The target is a WYL domain-containing protein from Paraburkholderia, and the sequence used here may cover just one domain of it. The binding site is a patch of helices and loops that mixes charged, polar and hydrophobic side chains.

Target sequence: MNMDRTRDIAAMLLRAAKRKRLVTYQELHALFGRNEPLQSRYRALEDAARSLSDCASLDYGCLMSLDNGLPGDDFFNRFRHGRPREYEKVMGFGSAGRSMTKKRLIADAERLRVFEHASRIEASGRVANTLRPYATSKCT

The starting design is a 68-residue minibinder: SEIRELAEALVDAARRHDGARQARIVEEVQARVRSPADRRRFRELLARYPPPLREGLLFDAFGPEGLQ

A model of the two together, with the target as the first chain:
């Protein structure tokens, strides 16, 4: 695992979240060398997104944007696995994740939650800098 | 054709997680696929692959412009 790269991606995602902006895949790939396997790049993205969430239900990877404005399949697969009821409520049975409209509903909702969370992280980080033990963060 | 062979080799290297071969093929693409028409053809050959694969390889080969 490349901790420096994961930190760079996390900083990029958090900055975008605070500004209510998305991150293109071009911006992601610009952080890597051409000799780095694509799978390593997407693993670093996943690790960065996890490092920003203090709750298993949030995924900063939702801020990634393909040309069509949607995040990639890695986000939707993680969302389906981690929040199957919410996924099924929007996608329904038999949809197989094909509807672009339904994908956009999921992505937009997660992006709003991430934007709100980023505001709390910034405030919490300033407070935590003085008082909170490093190992006690739990989703409540 | 040369362009098709390069595209297929690049995808194969990426699928095998072979970063060294991937980088070597990217350099060959940059050297041989130079004209706008050849670059367009290369992009078209990659268009059928999943976006995460295509986006990364086009960026490696042509930079931000390669992603259109």
């Amino acid at each position: 695992m490349n901790m420096d790269r994961t930190r760079d991606i996390a900083a990029m995602l958090l900055r975008a979240a605070k500004r209510k902006r998305l991150v293109t895949y071009q911006e992601l790939h610009a952080l890597f060398g051409r000799n780095e396997p694509l799978q390593s790049r997407y693993r670093a993205l996943e690790d960065a997104a996890r490092s920003l969430s203090d709750c298993a239900s949030l995924d900063y990877g939702c801020l990634m944007s393909l040309d069509n404005g949607l995040p990639g399949d890695d986000f939707f697969n993680r969302f389906r696995h981690g929040r199957p009821r919410e996924y099924e409520k929007v996608m329904g049975f038999g949809s197989a994740g094909r509807s672009m409209t339904k994908k956009r509903l999921i992505a937009d909702a997660e992006r709003l939650r991430v934007f709100e969370h980023a505001s709390r992280i910034e405030a919490s980080g300033r407070v935590a800098n003085t008082l909170r033990p490093y190992a006690t963060s739990k989703c409540t | 054709s040369e362009i098709r062979e390069l595209a297929e080799a690049l995808v194969d290297a990426a699928r095998r997680h072979d970063g060294a071969r991937q980088a070597r093929i990217v350099e060959e693409v940059q050297a041989r696929v130079r004209s706008p028409a050849d670059r367009r053809r290369f992009r078209e050959l990659l268009a059928r692959y999943p976006p995460p694969l295509r986006e990364g390889l086009l960026f490696d080969a042509f930079g931000p412009e390669g992603l259109q």

All structures and binding outcomes here are computed, not measured.

At the start, the binder's second helix lies against the target loop around Arg34, while its fourth helix reaches across the target's Gln26, His29, Leu38, Arg41, Tyr42 and Leu66. Each candidate makes one swap in the best binder so far, the incumbent, and is compared with it.

A14L in the binder is predicted to make a far poorer binder than the starting design. Ala14, in the first helix, only grazes the target's Leu38, and with leucine there the model finds no convincing way to dock the two proteins. A larger hydrophobic group beside a leucine is chemically reasonable, but there may be no room for it. Alanine stays.

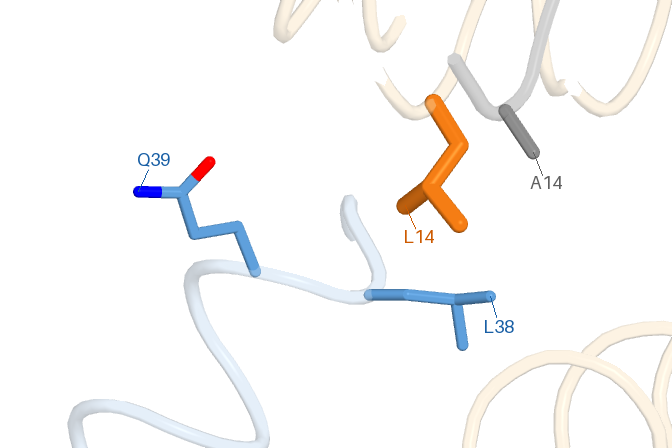
A14L near the target's Leu38 and Gln39, with the old side chain in gray, the new one in orange and target residues in blue. Each close-up shows one of several predicted models, with close polar atoms joined by dashes; the text goes by what most predictions agree on, which may be fewer bonds.

The P52E variant shows greatly improved binding in the prediction. Pro52, in the binder's fourth helix, rests against the target's Tyr42 and hydrogen-bonds to it through the backbone. Glutamate keeps both contacts, and the backbone of the binder's Gly56 gains a hydrogen bond to the target's His29. The new carboxylate sits near the target's Asp73, normally an unfavorable pairing of like charges, so the benefit may come partly from letting the helix settle without a rigid proline. This candidate becomes the incumbent.

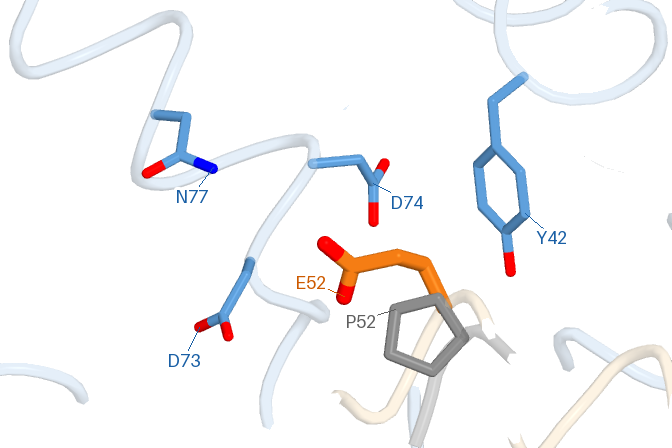
P52E beside the target's Tyr42, Asp73, Asp74 and Asn77.

Once F59Y is made, the binder is expected to grip the target far more loosely than the incumbent does. Phe59, in the fourth helix, lies against the target's Gln26, His29 and Ala30. Tyrosine adds only a hydroxyl, yet no reliable complex emerges. That polar tip may be too long for the space, or costly to bury without a partner. The swap is dropped.

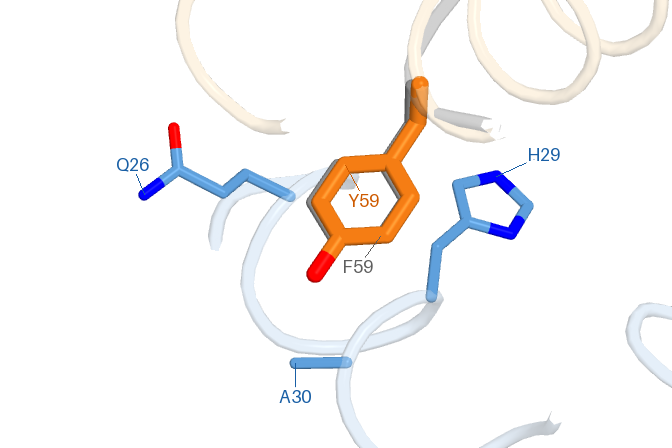
F59Y with the target's Gln26, His29 and Ala30.

For Q22L, the predicted outcome is a large loss of affinity. Gln22 reaches from the binder's second helix to hydrogen-bond with the backbone of the target's Arg34 and Glu36. A leucine side chain cannot make those bonds, which probably explains why the binder's placement becomes uncertain. Glutamine is kept.

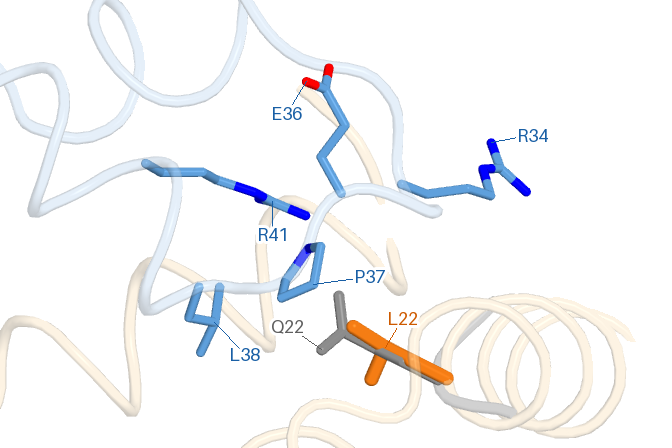
Q22L laid onto the incumbent's pose, by the target's Arg34, Glu36, Pro37, Leu38 and Arg41.

With A20L in place, modelled binding is much weaker than for the incumbent. Ala20, also in the binder's second helix, merely brushes the target's Asn35, and the leucine variant has no well-defined bound position. So faint a contact does not explain so large a drop. The incumbent stands.

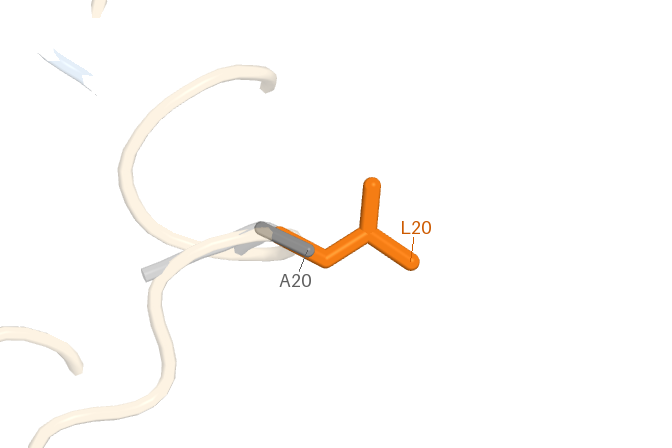
A20L laid onto the incumbent's pose, with no target residue close enough to draw.

According to the prediction, the I25T variant binds the target better than the incumbent. Neither isoleucine nor threonine makes steady contact with the target from this second-helix position. Elsewhere, though, the binder's Ala14 now nestles against the target's Leu38, and its Glu52 gains a hydrogen bond to the backbone of the target's Asp74. The smaller, more polar residue may act indirectly, by adjusting how the binder's helices sit. I25T is carried forward with P52E.

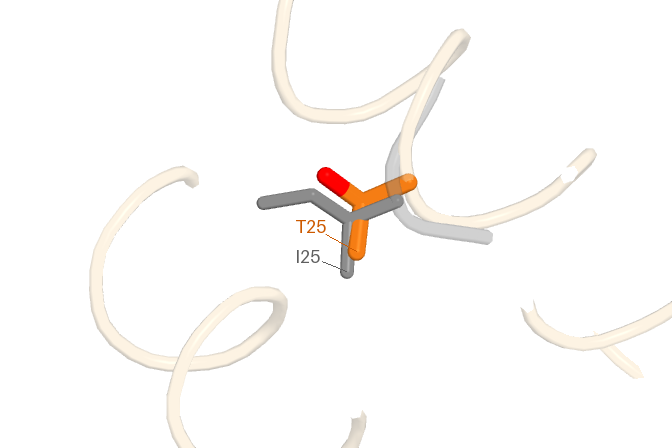
I25T in close-up, with no target residue near enough to appear.

Q22L, now on the updated binder, is again predicted to bind far more poorly than the incumbent. The swap removes the same hydrogen bonds to the backbone of the target's Arg34 and Glu36, and again the model cannot settle on a complex. Gains elsewhere apparently do not make this polar anchor dispensable, and Gln22 remains in the binder.

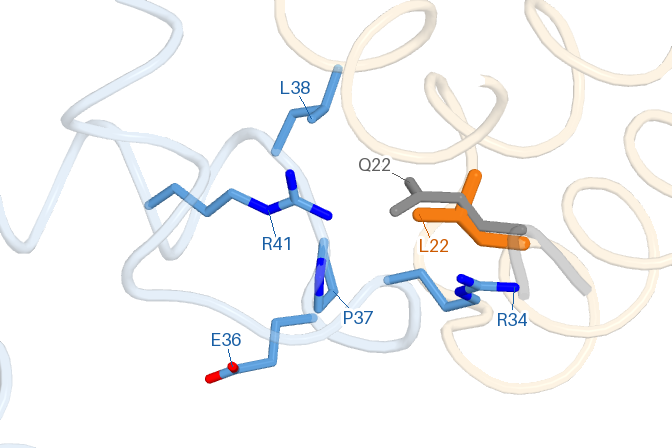
Q22L laid onto the updated incumbent's pose, with the target's Arg34, Glu36, Pro37, Leu38 and Arg41.

The G56Y variant shows sharply reduced binding in the model. Gly56, in the binder's fourth helix, comes close enough to hydrogen-bond through its backbone to the target's His29. With tyrosine there, no trustworthy docking is found. Glycine has no side chain to get in the way, and a bulky ring plausibly blocks that close approach. The candidate is set aside.

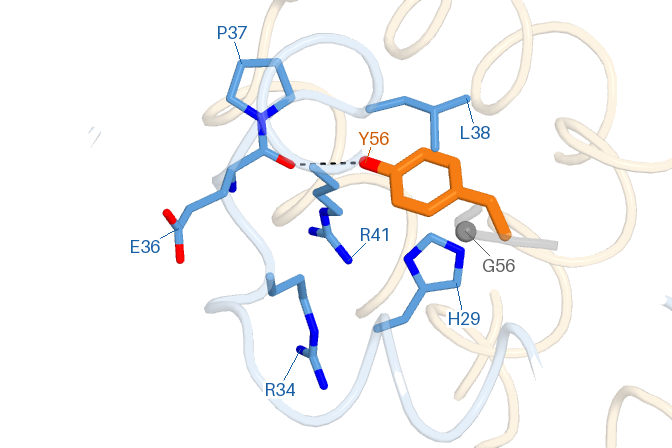
G56Y among target residues including His29, Arg34, Leu38 and Arg41.

Once E52P restores the original proline, the binder is expected to hold the target more loosely than the incumbent does. By now the binder's Glu52 lies against the target's Tyr42 and Asp73 and hydrogen-bonds to the backbone of Asp73 and Asp74. Proline keeps only the Tyr42 contacts, and the bond from the binder's Gly56 to the target's His29 disappears too. Glutamate's hydrogen bonds seem to outweigh any repulsion from the nearby aspartates, and it stays.

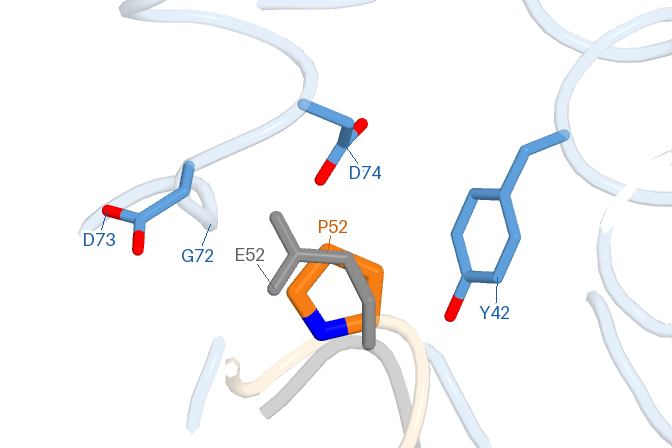
E52P next to the target's Tyr42, Gly72, Asp73 and Asp74.

For F59I, the prediction is a steep loss of affinity. Isoleucine still touches the target's Gln26 and His29, and trades Ala30 for Tyr25. Farther away, the binder's Ala14 and Pro51 come off the target's Leu38 and Leu66, respectively, and the binder's Gln30 loses its hydrogen bond to the target's Arg34. Isoleucine branches right beside the backbone, which may fit this helix poorly and shift the wider interface. The incumbent is unchanged.

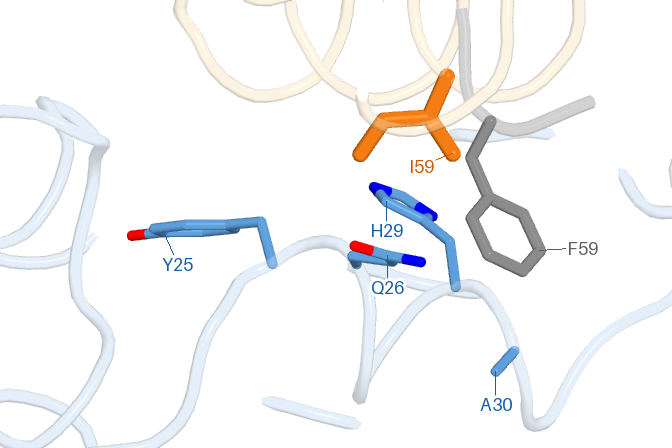
F59I with the target's Tyr25, Gln26, His29 and Ala30.

With D60Q in place, computed binding is far weaker than for the incumbent. Asp60, in the binder's fourth helix, sits against the target's Arg34 and forms a salt bridge with its Arg41. Glutamine is polar but longer and uncharged, and the variant has no dependable bound arrangement. A negative charge appears to matter beside these arginines, and aspartate is retained.

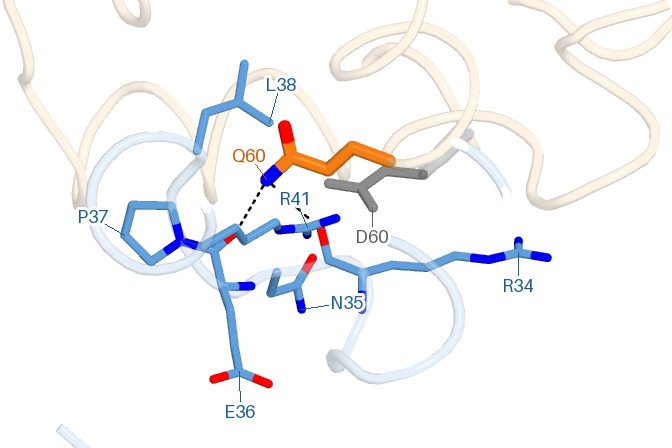
D60Q facing the target's Arg34 to Leu38 stretch and Arg41.

According to the prediction, the F59L variant binds better than the incumbent. Leucine keeps the contact with the target's Gln26, gives up His29 and Ala30, and picks up Tyr25. The interface rearranges around it: the binder's Gln22 adds a hydrogen bond to the backbone of the target's Leu38, while the binder's Pro51 and Glu52 meet the target's Asp73 and Tyr25, respectively. In exchange, the binder's Ala14 leaves the target's Leu38, and the binder's Ala23 and Val26 leave the target's Arg34.

Reaching the target's Tyr25 cannot be the whole explanation, since isoleucine does that too. Leucine is smaller than either aromatic residue and branches farther from the backbone than isoleucine, so its shape may suit both the helix and this surface. F59L joins the incumbent.

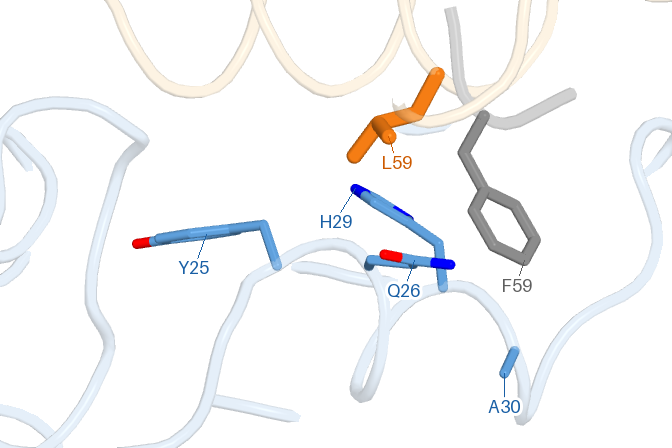
F59L alongside the target's Tyr25, Gln26, His29 and Ala30.

V26S is predicted to give a better binder than the incumbent. At this stage Val26, in the binder's second helix, has no lasting contact with the target, and serine makes none either. The contacts leave the gain unexplained, but the swap is carried forward.

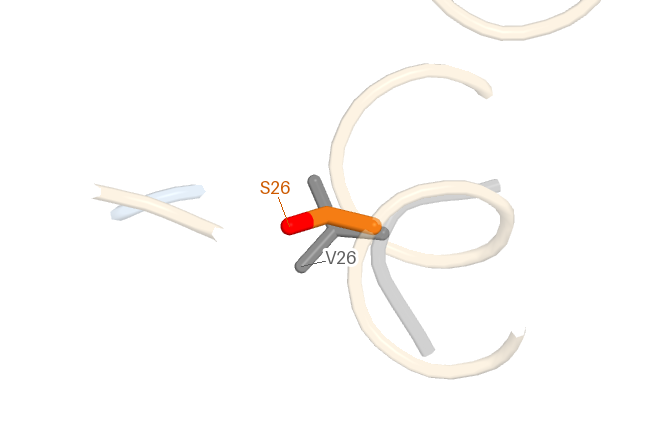
V26S in close-up, with no target residue within drawing distance.

The E52W variant shows much reduced binding in the prediction. Tryptophan preserves the contacts with the target's Tyr42 and leans on Leu38 and Gln39, but abandons Tyr25, Gly72 and the hydrogen bonds to the backbone of Asp73 and Asp74. The binder's Gln22 and Glu55 also lose their bonds to the target backbone at Leu38 and Asp67, and its Pro51 parts from the target's Asp73. New contacts from the binder's Gln30, Leu59 and Leu67 do not compensate. This spot seems to reward polar bonding over bulk, and glutamate stays.

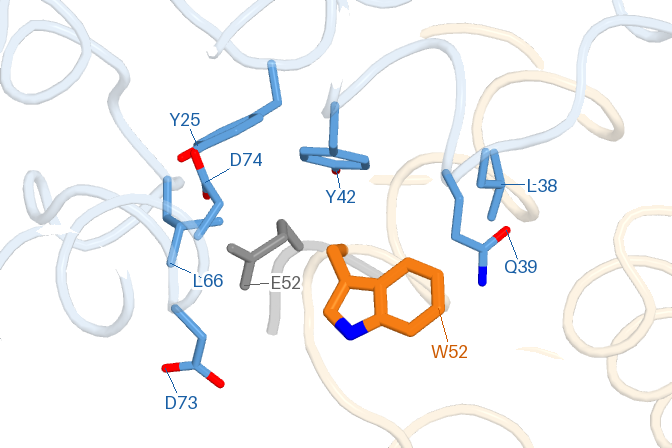
W in place of E at binder position 52 (E52W), with target residues including Leu38, Gln39, Tyr42, Asp73 and Asp74.

Once G19T is made, the binder is expected to grip far more loosely than the incumbent. Gly19, in the binder's second helix, skims the target's Arg34, Asn35 and Pro37, and with threonine the model can no longer place the binder reliably. A branched side chain may crowd the loop where glycine slips past it. The swap is discarded.

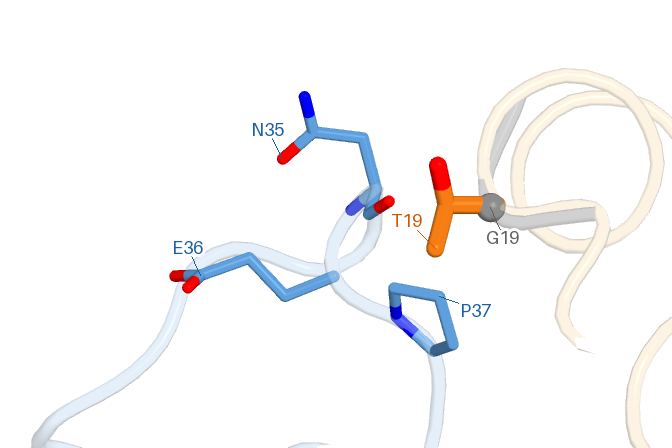
G19T laid onto the incumbent's pose, near the target's Asn35, Glu36 and Pro37.

For D60Y, the predicted result is a large drop in affinity. The binder's Asp60 has a backbone hydrogen bond to the target's Arg34 and the salt bridge to Arg41. Tyrosine lies against Arg34 and bonds to that residue's backbone, but the salt bridge is gone. The binder's His17 gains contact with the target's Pro37 while losing its bond to Gln39, and the binder's Gln22 and Ala23 let go of the target's Glu36 and Asn35. As with glutamine, the missing charge is a likely cause, and aspartate is kept.

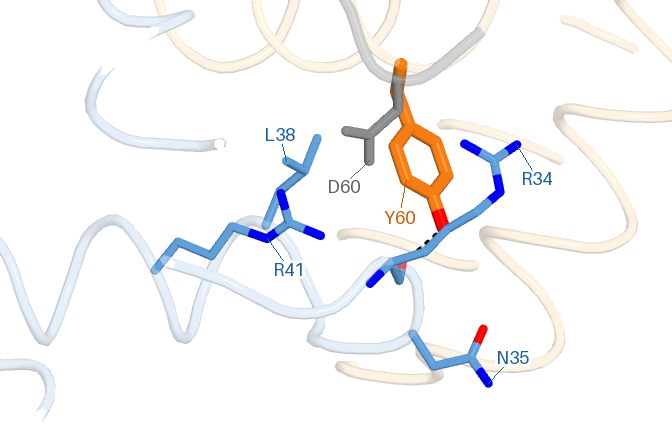
D60Y with the target's Arg34, Asn35, Leu38 and Arg41.

The best design overall is P52E+I25T+F59L+V26S. It is predicted to bind far better than the starting design, and its interface is modelled with confidence.

Final sequence: SEIRELAEALVDAARRHDGARQARTSEEVQARVRSPADRRRFRELLARYPPELREGLLLDAFGPEGLQ

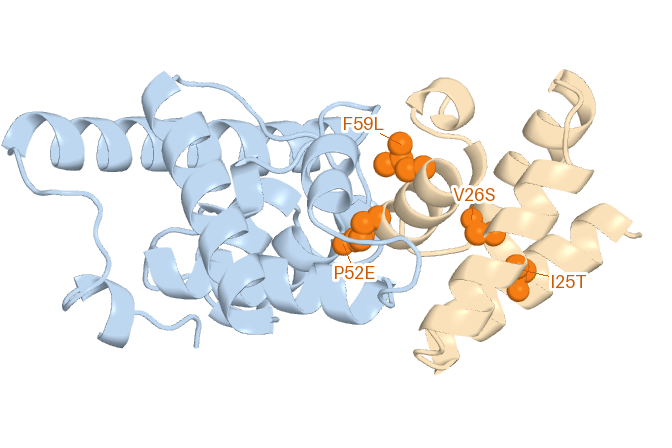
The whole final complex, with the target in pale blue, the binder in pale orange and the side chains that differ from the start as orange spheres.

Against this target, the predictions favor polar anchors combined with well-shaped hydrophobic packing. Binder position 22 does best with glutamine, bonding to the target backbone at Arg34, Glu36 and Leu38. Position 52 favors glutamate, which rests on the target's Tyr42 and bonds to the backbone of Asp73 and Asp74 despite their charge. Position 60 favors aspartate, paired with the target's Arg41, and position 59 favors leucine against the target's Tyr25 and Gln26. Away from direct contact, threonine and serine are preferred at binder positions 25 and 26, for less certain reasons.

The swaps to avoid, by the same predictions, are leucine at binder position 22, proline or tryptophan at 52, tyrosine or isoleucine at 59, and neutral replacements at 60. The binder's Ala14, Gly19, Ala20 and Gly56 are best left small, since every enlargement tried there is predicted to weaken binding severely.